The target is a DUF2750 domain-containing protein from Ferrimonas.

Target sequence: MINMNTVSDTVKRFVDATFEGRGFWGLTKGDEWVICDSAQFENADVLPLWSSESAAREHCVEEWEEYEVAMIPLEDFFEIWLNELNQDGVLIGCDWQLSLDGEEIDAMELAKLYQA

Starting antibody Fv, numbered sequentially along each chain: VH: QVQLVQSGGEVKKPGASVKVSCKASGYNSDMHRRSWVRQAPGQGLEWMGWIFPFLGFTNYEQKFQGRVTMTTDTSTGTAYMELRSLTSDDTAVYYCARVVPRKRKYPGSYTLGVWGQGTTVTVSS VL: DIQLTQSPDSLAVSLGERATINCKSSQSLLDSASGKDRLAWYQQKPGQPPKLLIYWASTRASGVPDRFSGSGSGTDFTLTISSLQAEDVAVYYCQQYYNTPFTFGGGTKVDIK

This is the structural model for those sequences.
Amino acid sequence: MINMNTVSDTVKRFVDATFEGRGFWGLTKGDEWVICDSAQFENADVLPLWSSESAAREHCVEEWEEYEVAMIPLEDFFEIWLNELNQDGVLIGCDWQLSLDGEEIDAMELAKLYQA
Amino acid sequence: QVQLVQSGGEVKKPGASVKVSCKASGYNSDMHRRSWVRQAPGQGLEWMGWIFPFLGFTNYEQKFQGRVTMTTDTSTGTAYMELRSLTSDDTAVYYCARVVPRKRKYPGSYTLGVWGQGTTVTVSS
Amino acid sequence: DIQLTQSPDSLAVSLGERATINCKSSQSLLDSASGKDRLAWYQQKPGQPPKLLIYWASTRASGVPDRFSGSGSGTDFTLTISSLQAEDVAVYYCQQYYNTPFTFGGGTKVDIK
């Protein structure tokens, strides 16, 4: 059960910005998207996503230098990606800073925030 | 098995409106776009647009902007396409269709794998 | 808007022979990030809705016979029926899903000679 009082301001801003921009921005090379280890949970994967192209592009450095920024439209994410992410237990990283510390949220829990 | 069942054919006069329904039976959710494609007699397929019920997003082909409204009733799994200010050029079979999810993860694909039976709309004076 | 031009408009092919249908796009359909062309092929028989055959330019949809293959990249695409069967008499359409509006080609009617 999601309680709006427990959702961080960062996640709220991420939801609002991606809703207005109608998409998520992520890093991809070919058909491989960047996946990170969770900072909160051992053995959990995180798909880091950004609410703007420029925010995502700042991360195309060092080990991610070869990656390109790509947008996932909201309809594609929820219709096509969500079920696979949920089955794989992949969390969503929300507008991470260059330090790669930031909010992680369950993909199904994130989806609920778009109808709050 | 998901099936899309459309409303019956209609005969309309120029200037009228038509509203076609498309009900999903079987497994369905509001996270599936419902797309509309029409086909005039003896002619090819023409994409009209889609609605994404989960967020209420719509995307209409420019020639239909201002004349088309796509809506959904999520409680029944039914999508609606209303086309206004009809002319004889709007005589066509109207199809609804739905994307079929892919096995491969992570690129999105707009592949219309489930189609309704079609609704014939005839516009004549 | 991306326009798709199919050729020929119609063709007649003897049973068991190869049918070749071309689709040319007004701009590249190659998604550089994924490396996939956002092009699909549909089959439509008289009185029926279209049926998905091919997506990503060359991937057969589930249940589609091996005689159907898609090829090409960028702006030039081909649907090939390697050995035409009686049930393959239909109109074939390409569709791009690179950018909205997701346009269709004009169609190619395939008949038995």

All structures and binding effects described here are computed, not measured.

The first mutant, heavy-chain V99->L + light-chain A33->I, is predicted to be beneficial. In CDR-H3, the longer leucine rests against target E79 as valine did. In CDR-L1, the backbone hydrogen bond from position 33 moves from target G30 to its loop neighbor D31, and heavy-chain Y110 gains packing against target I80. The larger side chains may improve the fit, though neither can be credited alone. This mutant becomes the current lead.

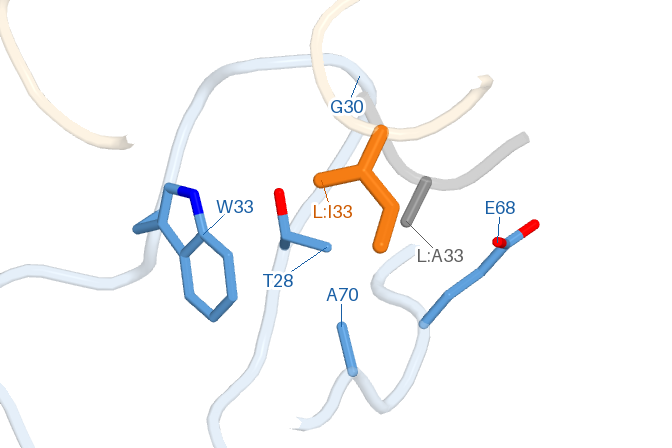
Light-chain A33->I near target T28, G30 and W33, with the old side chain gray, the new one orange and target residues blue. In every panel, a dashed line is a polar contact in that particular model; some don't hold up in repeat predictions, and the text doesn't count them.

Heavy-chain M31->F + light-chain T100->R ranks far worse than the current lead. M31, in CDR-H1, lies against the hydrophobic target residues F78 and L82, while T100, in CDR-L3, has no consistent contact. The mutant cannot be placed on the target with confidence, so either the rigid ring or the new charge could be responsible.

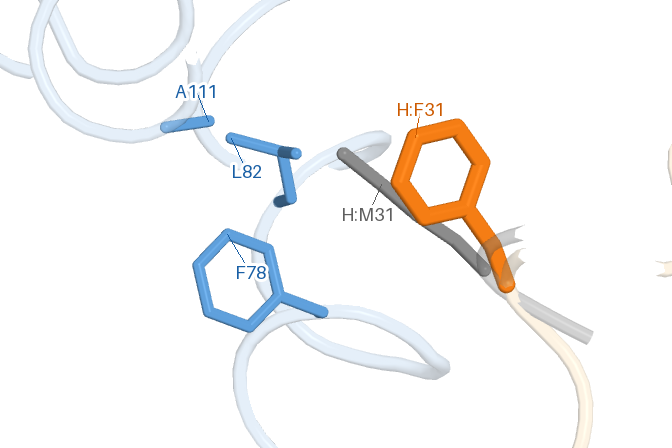
Heavy-chain M31->F with target F78, L82 and A111.

With heavy-chain M31->W + R33->N, the binder is expected to be much weaker. R33, also in CDR-H1, forms salt bridges with target D76 and E79 and packs against E75. Asparagine is short and neutral, a poor match for this acidic cluster, and tryptophan may crowd the space methionine occupied. No reliable complex emerges to separate these effects.

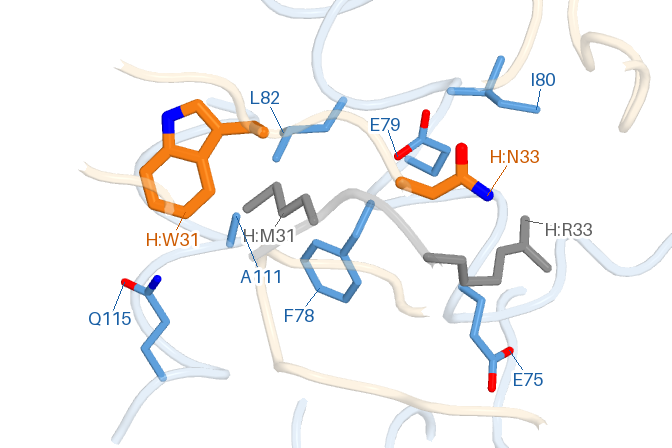
Heavy-chain M31->W + R33->N with target E75, F78, E79 and L82.

Heavy-chain P107->V is predicted to strengthen binding. This CDR-H3 proline packs against target W33 and W81, whereas valine only grazes target D31, so direct contacts do not explain the gain. Removing proline's backbone constraint may let the loop settle more comfortably. V107 joins the current lead.

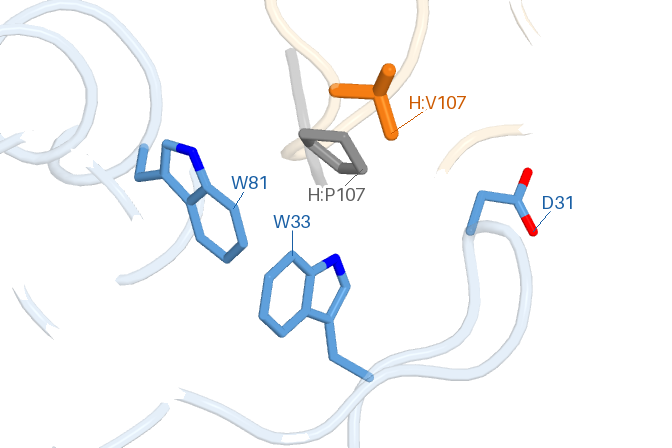
Heavy-chain P107->V with target D31, W33 and W81.

The combination heavy-chain M31->F + K105->R ranks worse. Phenylalanine keeps methionine's contacts with target F78 and L82, so a ring can fit here. In CDR-H3, arginine loses lysine's faint contact with target E84, which instead forms a salt bridge with heavy-chain K103. Heavy-chain F54 also loses its backbone hydrogen bond to target Q115, and heavy-chain L99 leaves target E79. These scattered changes suggest a less favorable fit without singling out either mutation.

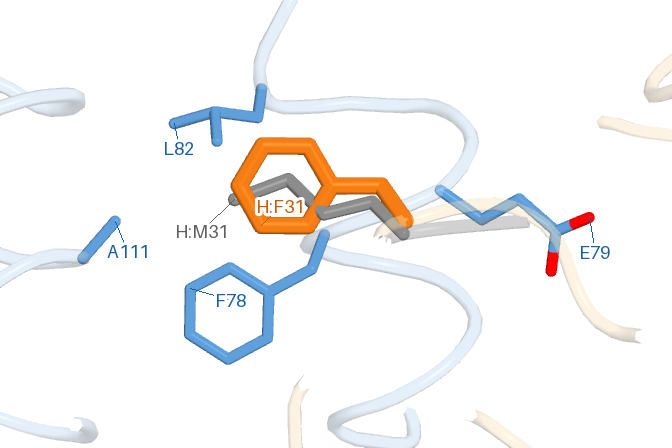
Heavy-chain M31->F with target F78, E79, L82 and A111.

In CDR-H2, heavy-chain F54->W + L55->G is predicted to be strongly deleterious. F54 nestles among target F78, A111, Y114 and Q115, and L55 covers target F19, L74 and F78. Together they bury a largely hydrophobic patch formed by helices. Glycine removes one of those side chains and tryptophan may overfill the other's place, which could explain why the modelled complex becomes uncertain.

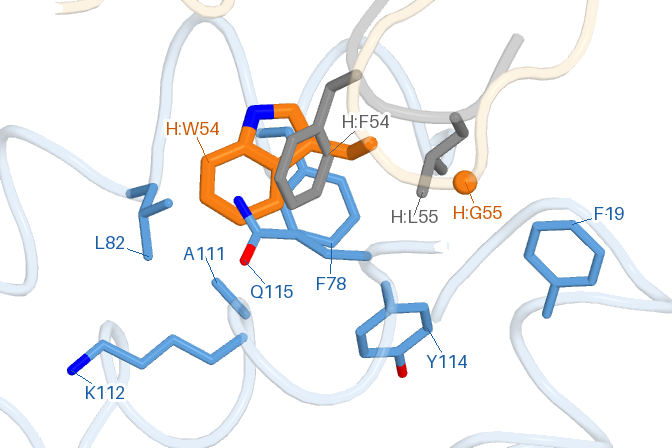
Heavy-chain F54->W + L55->G with target F19, F78, A111, Y114 and Q115.

Heavy-chain F54->L + R104->I is predicted to weaken binding. Leucine still reaches target F78 but gives up A111, Y114 and Q115, including the backbone hydrogen bond. Position 104, in CDR-H3, has no stable contact with either side chain. A new salt bridge from heavy-chain K103 to target E84 does not rescue the mutant. The lost packing suggests that position 54 benefits from a broad ring, although the arginine's charge may also matter.

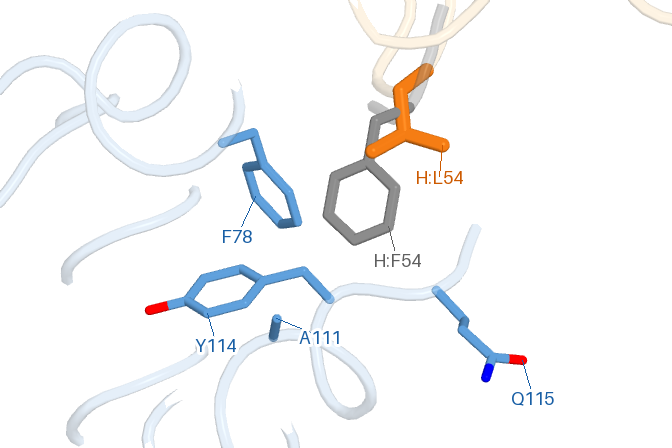
Heavy-chain F54->L with target F78, A111, Y114 and Q115.

Heavy-chain F54->N + F57->G ranks far below the current lead. F57 extends the CDR-H2 contact surface over target F19, R22 and L74. With one ring replaced by a small polar amide and the other removed, much of the hydrophobic patch would probably go uncovered. The prediction offers no trustworthy binding geometry.

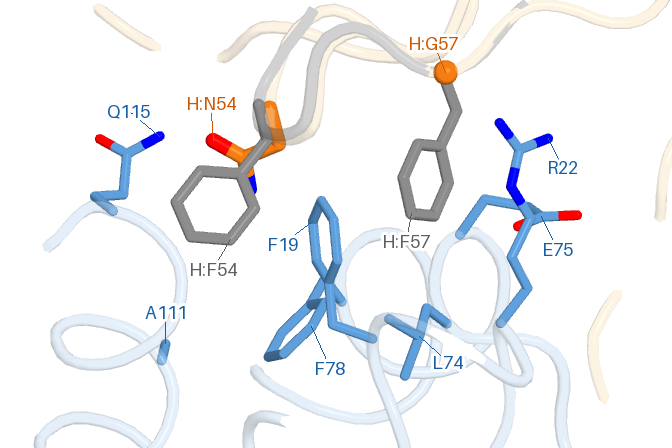
Heavy-chain F54->N + F57->G laid onto the earlier design's pose, with target F19, R22, L74, F78 and Q115.

Light-chain S34->A is predicted to be neutral. The CDR-L1 serine only brushes target G30 and D31, and alanine makes no lasting contact. The hydroxyl appears to contribute little at this edge of the interface, and the current lead keeps its serine.

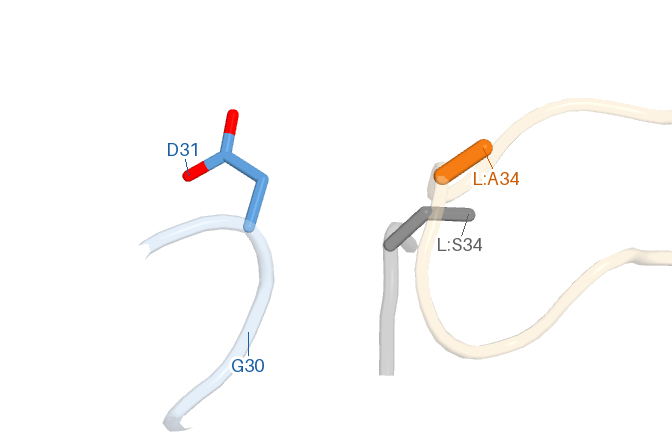
Light-chain S34->A with target G30 and D31.

The mutant heavy-chain F54->A + L55->K is expected to be a far weaker binder. Alanine cannot span the surface from target F78 to Q115 as phenylalanine does, and lysine brings a charge to where leucine meets target F19, L74 and F78. Its placement is unresolved, but both changes plausibly work against burying this nonpolar surface.

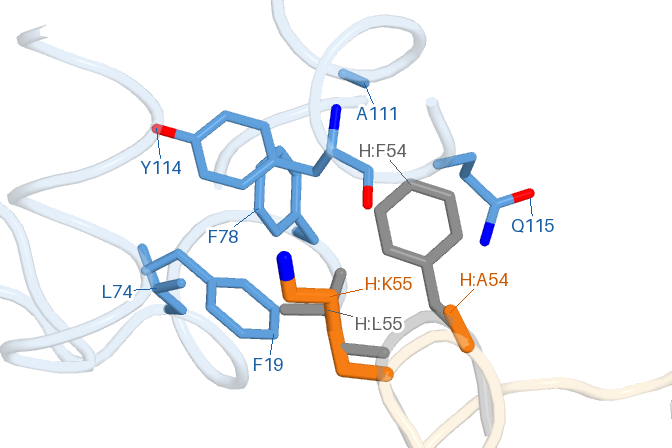
Heavy-chain F54->A + L55->K laid onto the earlier design's pose, with target F19, L74, F78, A111 and Q115.

For heavy-chain W50->N + Y110->Q, the predicted effect is deleterious. W50, in CDR-H2, leans on target E75, a contact asparagine does not maintain. Y110, in CDR-H3, hydrogen-bonds to target D76 and packs against D76 and I80, while glutamine retains just a glancing contact with I80. Heavy-chain F57 picks up target E75, but heavy-chain L55 loses target F19. Flexible or short amides seem to cover this helix less well than the rings do.

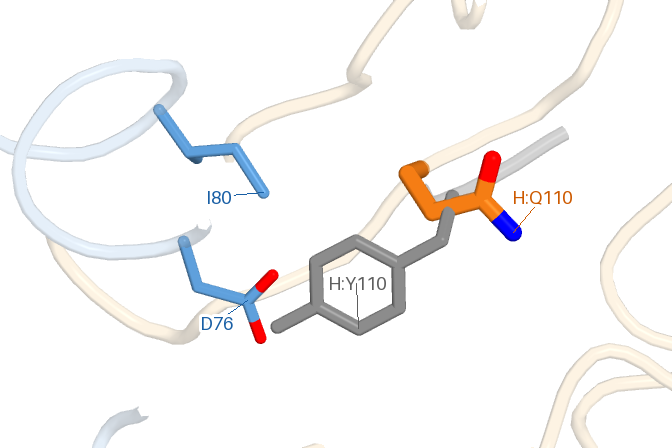
Heavy-chain Y110->Q with target D76 and I80.

Heavy-chain R33->G + L99->F is predicted to weaken binding sharply. Glycine cannot make arginine's salt bridges to target D76 and E79, and phenylalanine adds bulk where leucine touches E79. As with R33->N, no dependable complex is found. Both results point toward a need for positive charge here, though each includes a second mutation.

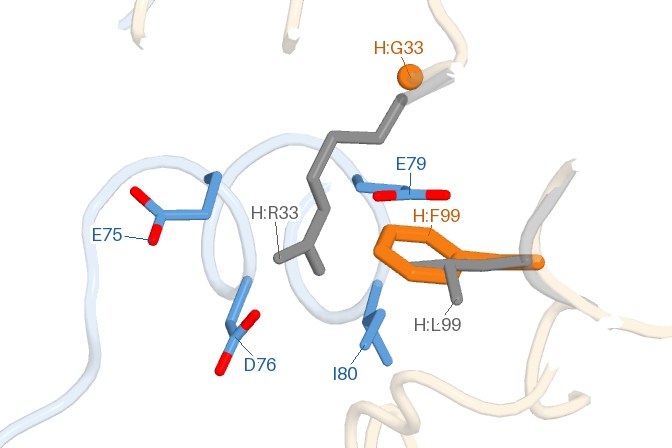
Heavy-chain R33->G + L99->F laid onto the earlier design's pose, with target E75, D76, E79 and I80.

Heavy-chain R102->G + light-chain Y97->S ranks far better. Neither position, in CDR-H3 and CDR-L3 respectively, holds a contact with the target before or after. Heavy-chain F57 gains target E75, while heavy-chain L99 loses target E79, heavy-chain Y106 loses a backbone hydrogen bond to target W81, and light-chain I33 loses target T28. These contacts do not account for the improvement. Smaller side chains may relieve crowding between the loops, or glycine may allow a better turn. Both mutations are carried into the current lead.

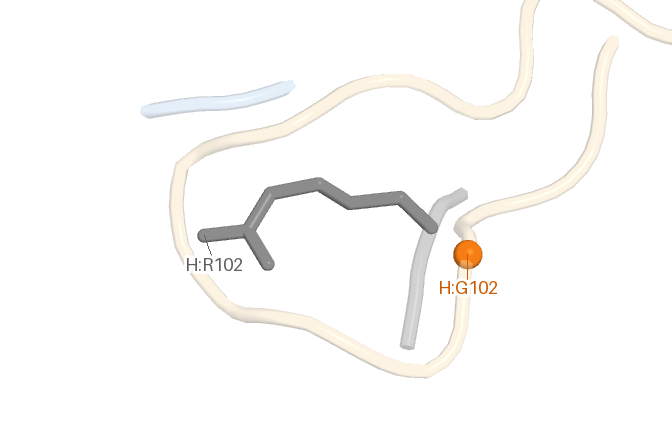
Heavy-chain R102->G, with no target residue close enough to be drawn.

On this background, heavy-chain R104->Y is expected to give a weaker binder. R104 now forms a salt bridge with target D31, which the uncharged tyrosine only skims. Heavy-chain Y106 regains its backbone hydrogen bond to target W81, but apparently this does not compensate. As a lone mutation, it gives direct support for keeping arginine beside this acidic loop residue.

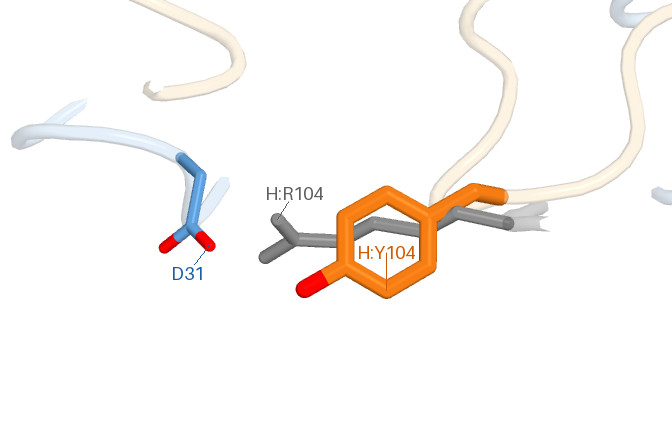
Heavy-chain R104->Y with target D31.

Heavy-chain F52->Y + Y106->S ranks much worse. In CDR-H2, the added hydroxyl leaves position 52 touching target E75 but no longer F78. In CDR-H3, serine loses all of tyrosine's contacts: packing against target W81, E84 and L85, and a hydrogen bond to D88. The binder shifts, with heavy-chain R104 leaving target D31 for W81 and heavy-chain L55 losing target F78. Y106 looks like an anchor for its loop, though the change at 52 may share the blame.

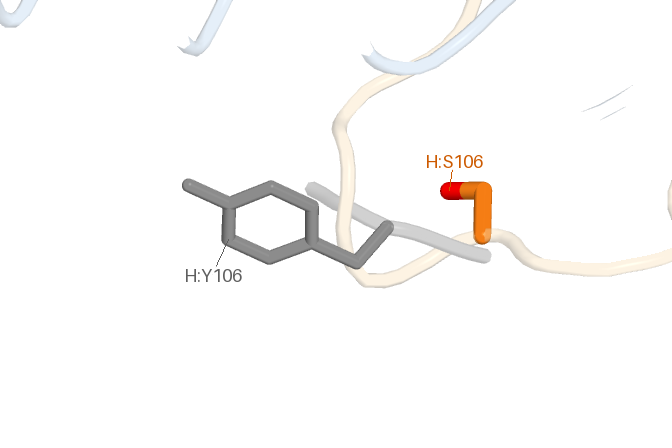
Heavy-chain Y106->S, with the old binder laid onto the new pose and no target residue close enough to be drawn.

Heavy-chain Y110->H ranks about level with the current lead. Histidine keeps the hydrogen bond and packing with target D76 but loses I80. Nearby, heavy-chain F52 gains target E79 and heavy-chain F57 loses target E75. Compared with the earlier glutamine, this suggests that a ring able to hydrogen-bond to D76 matters more than reaching I80. Tyrosine stays.

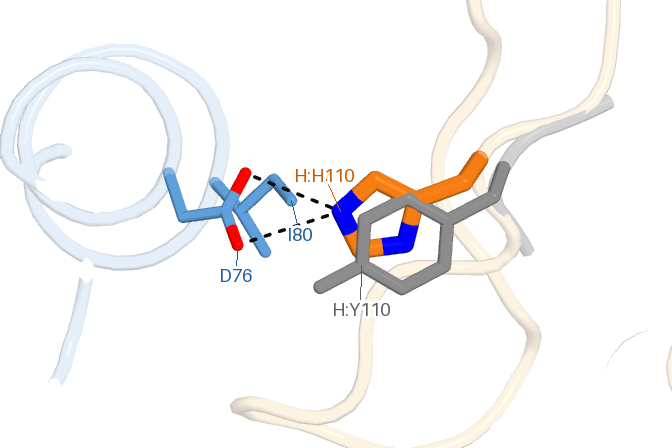
Heavy-chain Y110->H with target D76 and I80.

The best design overall combines heavy-chain V99->L + R102->G + P107->V with light-chain A33->I + Y97->S. It ranks far better than the starting antibody, and its interface is predicted with confidence.

Final sequence: VH: QVQLVQSGGEVKKPGASVKVSCKASGYNSDMHRRSWVRQAPGQGLEWMGWIFPFLGFTNYEQKFQGRVTMTTDTSTGTAYMELRSLTSDDTAVYYCARLVPGKRKYVGSYTLGVWGQGTTVTVSS VL: DIQLTQSPDSLAVSLGERATINCKSSQSLLDSISGKDRLAWYQQKPGQPPKLLIYWASTRASGVPDRFSGSGSGTDFTLTISSLQAEDVAVYYCQQSYNTPFTFGGGTKVDIK

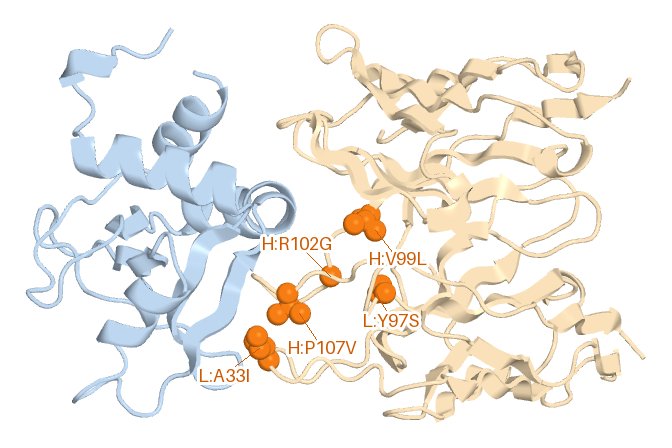
The whole final complex, with the target pale blue, the binder pale orange and side chains that differ from the start shown as orange spheres.

The predictions favor a binder that covers this target's hydrophobic helical surface and supplies positive charge to the acidic residues beside it. Heavy-chain F52, F54, L55 and F57 provide aromatic and aliphatic cover for target F19, L74, F78, A111 and Y114, with heavy-chain M31 also resting on F78 and heavy-chain W50 on E75. Heavy-chain R33 pairs with target D76 and E79, R104 with D31, and K105 with D88. Two hydrogen-bonding rings add to this: heavy-chain Y106 lies over target W81 and L85 while reaching D88, and tyrosine or histidine at heavy-chain 110 engages target D76. Light-chain I33 holds target D31 through its backbone.

The changes to avoid, judging mostly from paired mutations, are shrinking the CDR-H2 hydrophobic residues or making them polar, removing the arginine at heavy-chain 33 or 104, stripping the ring from heavy-chain 106, and enlarging heavy-chain 31. The predicted gains come from leaving those contacts in place and adjusting the loops around them, with slightly larger aliphatic residues at heavy-chain 99 and light-chain 33, valine in place of proline at heavy-chain 107, and small residues at heavy-chain 102 and light-chain 97.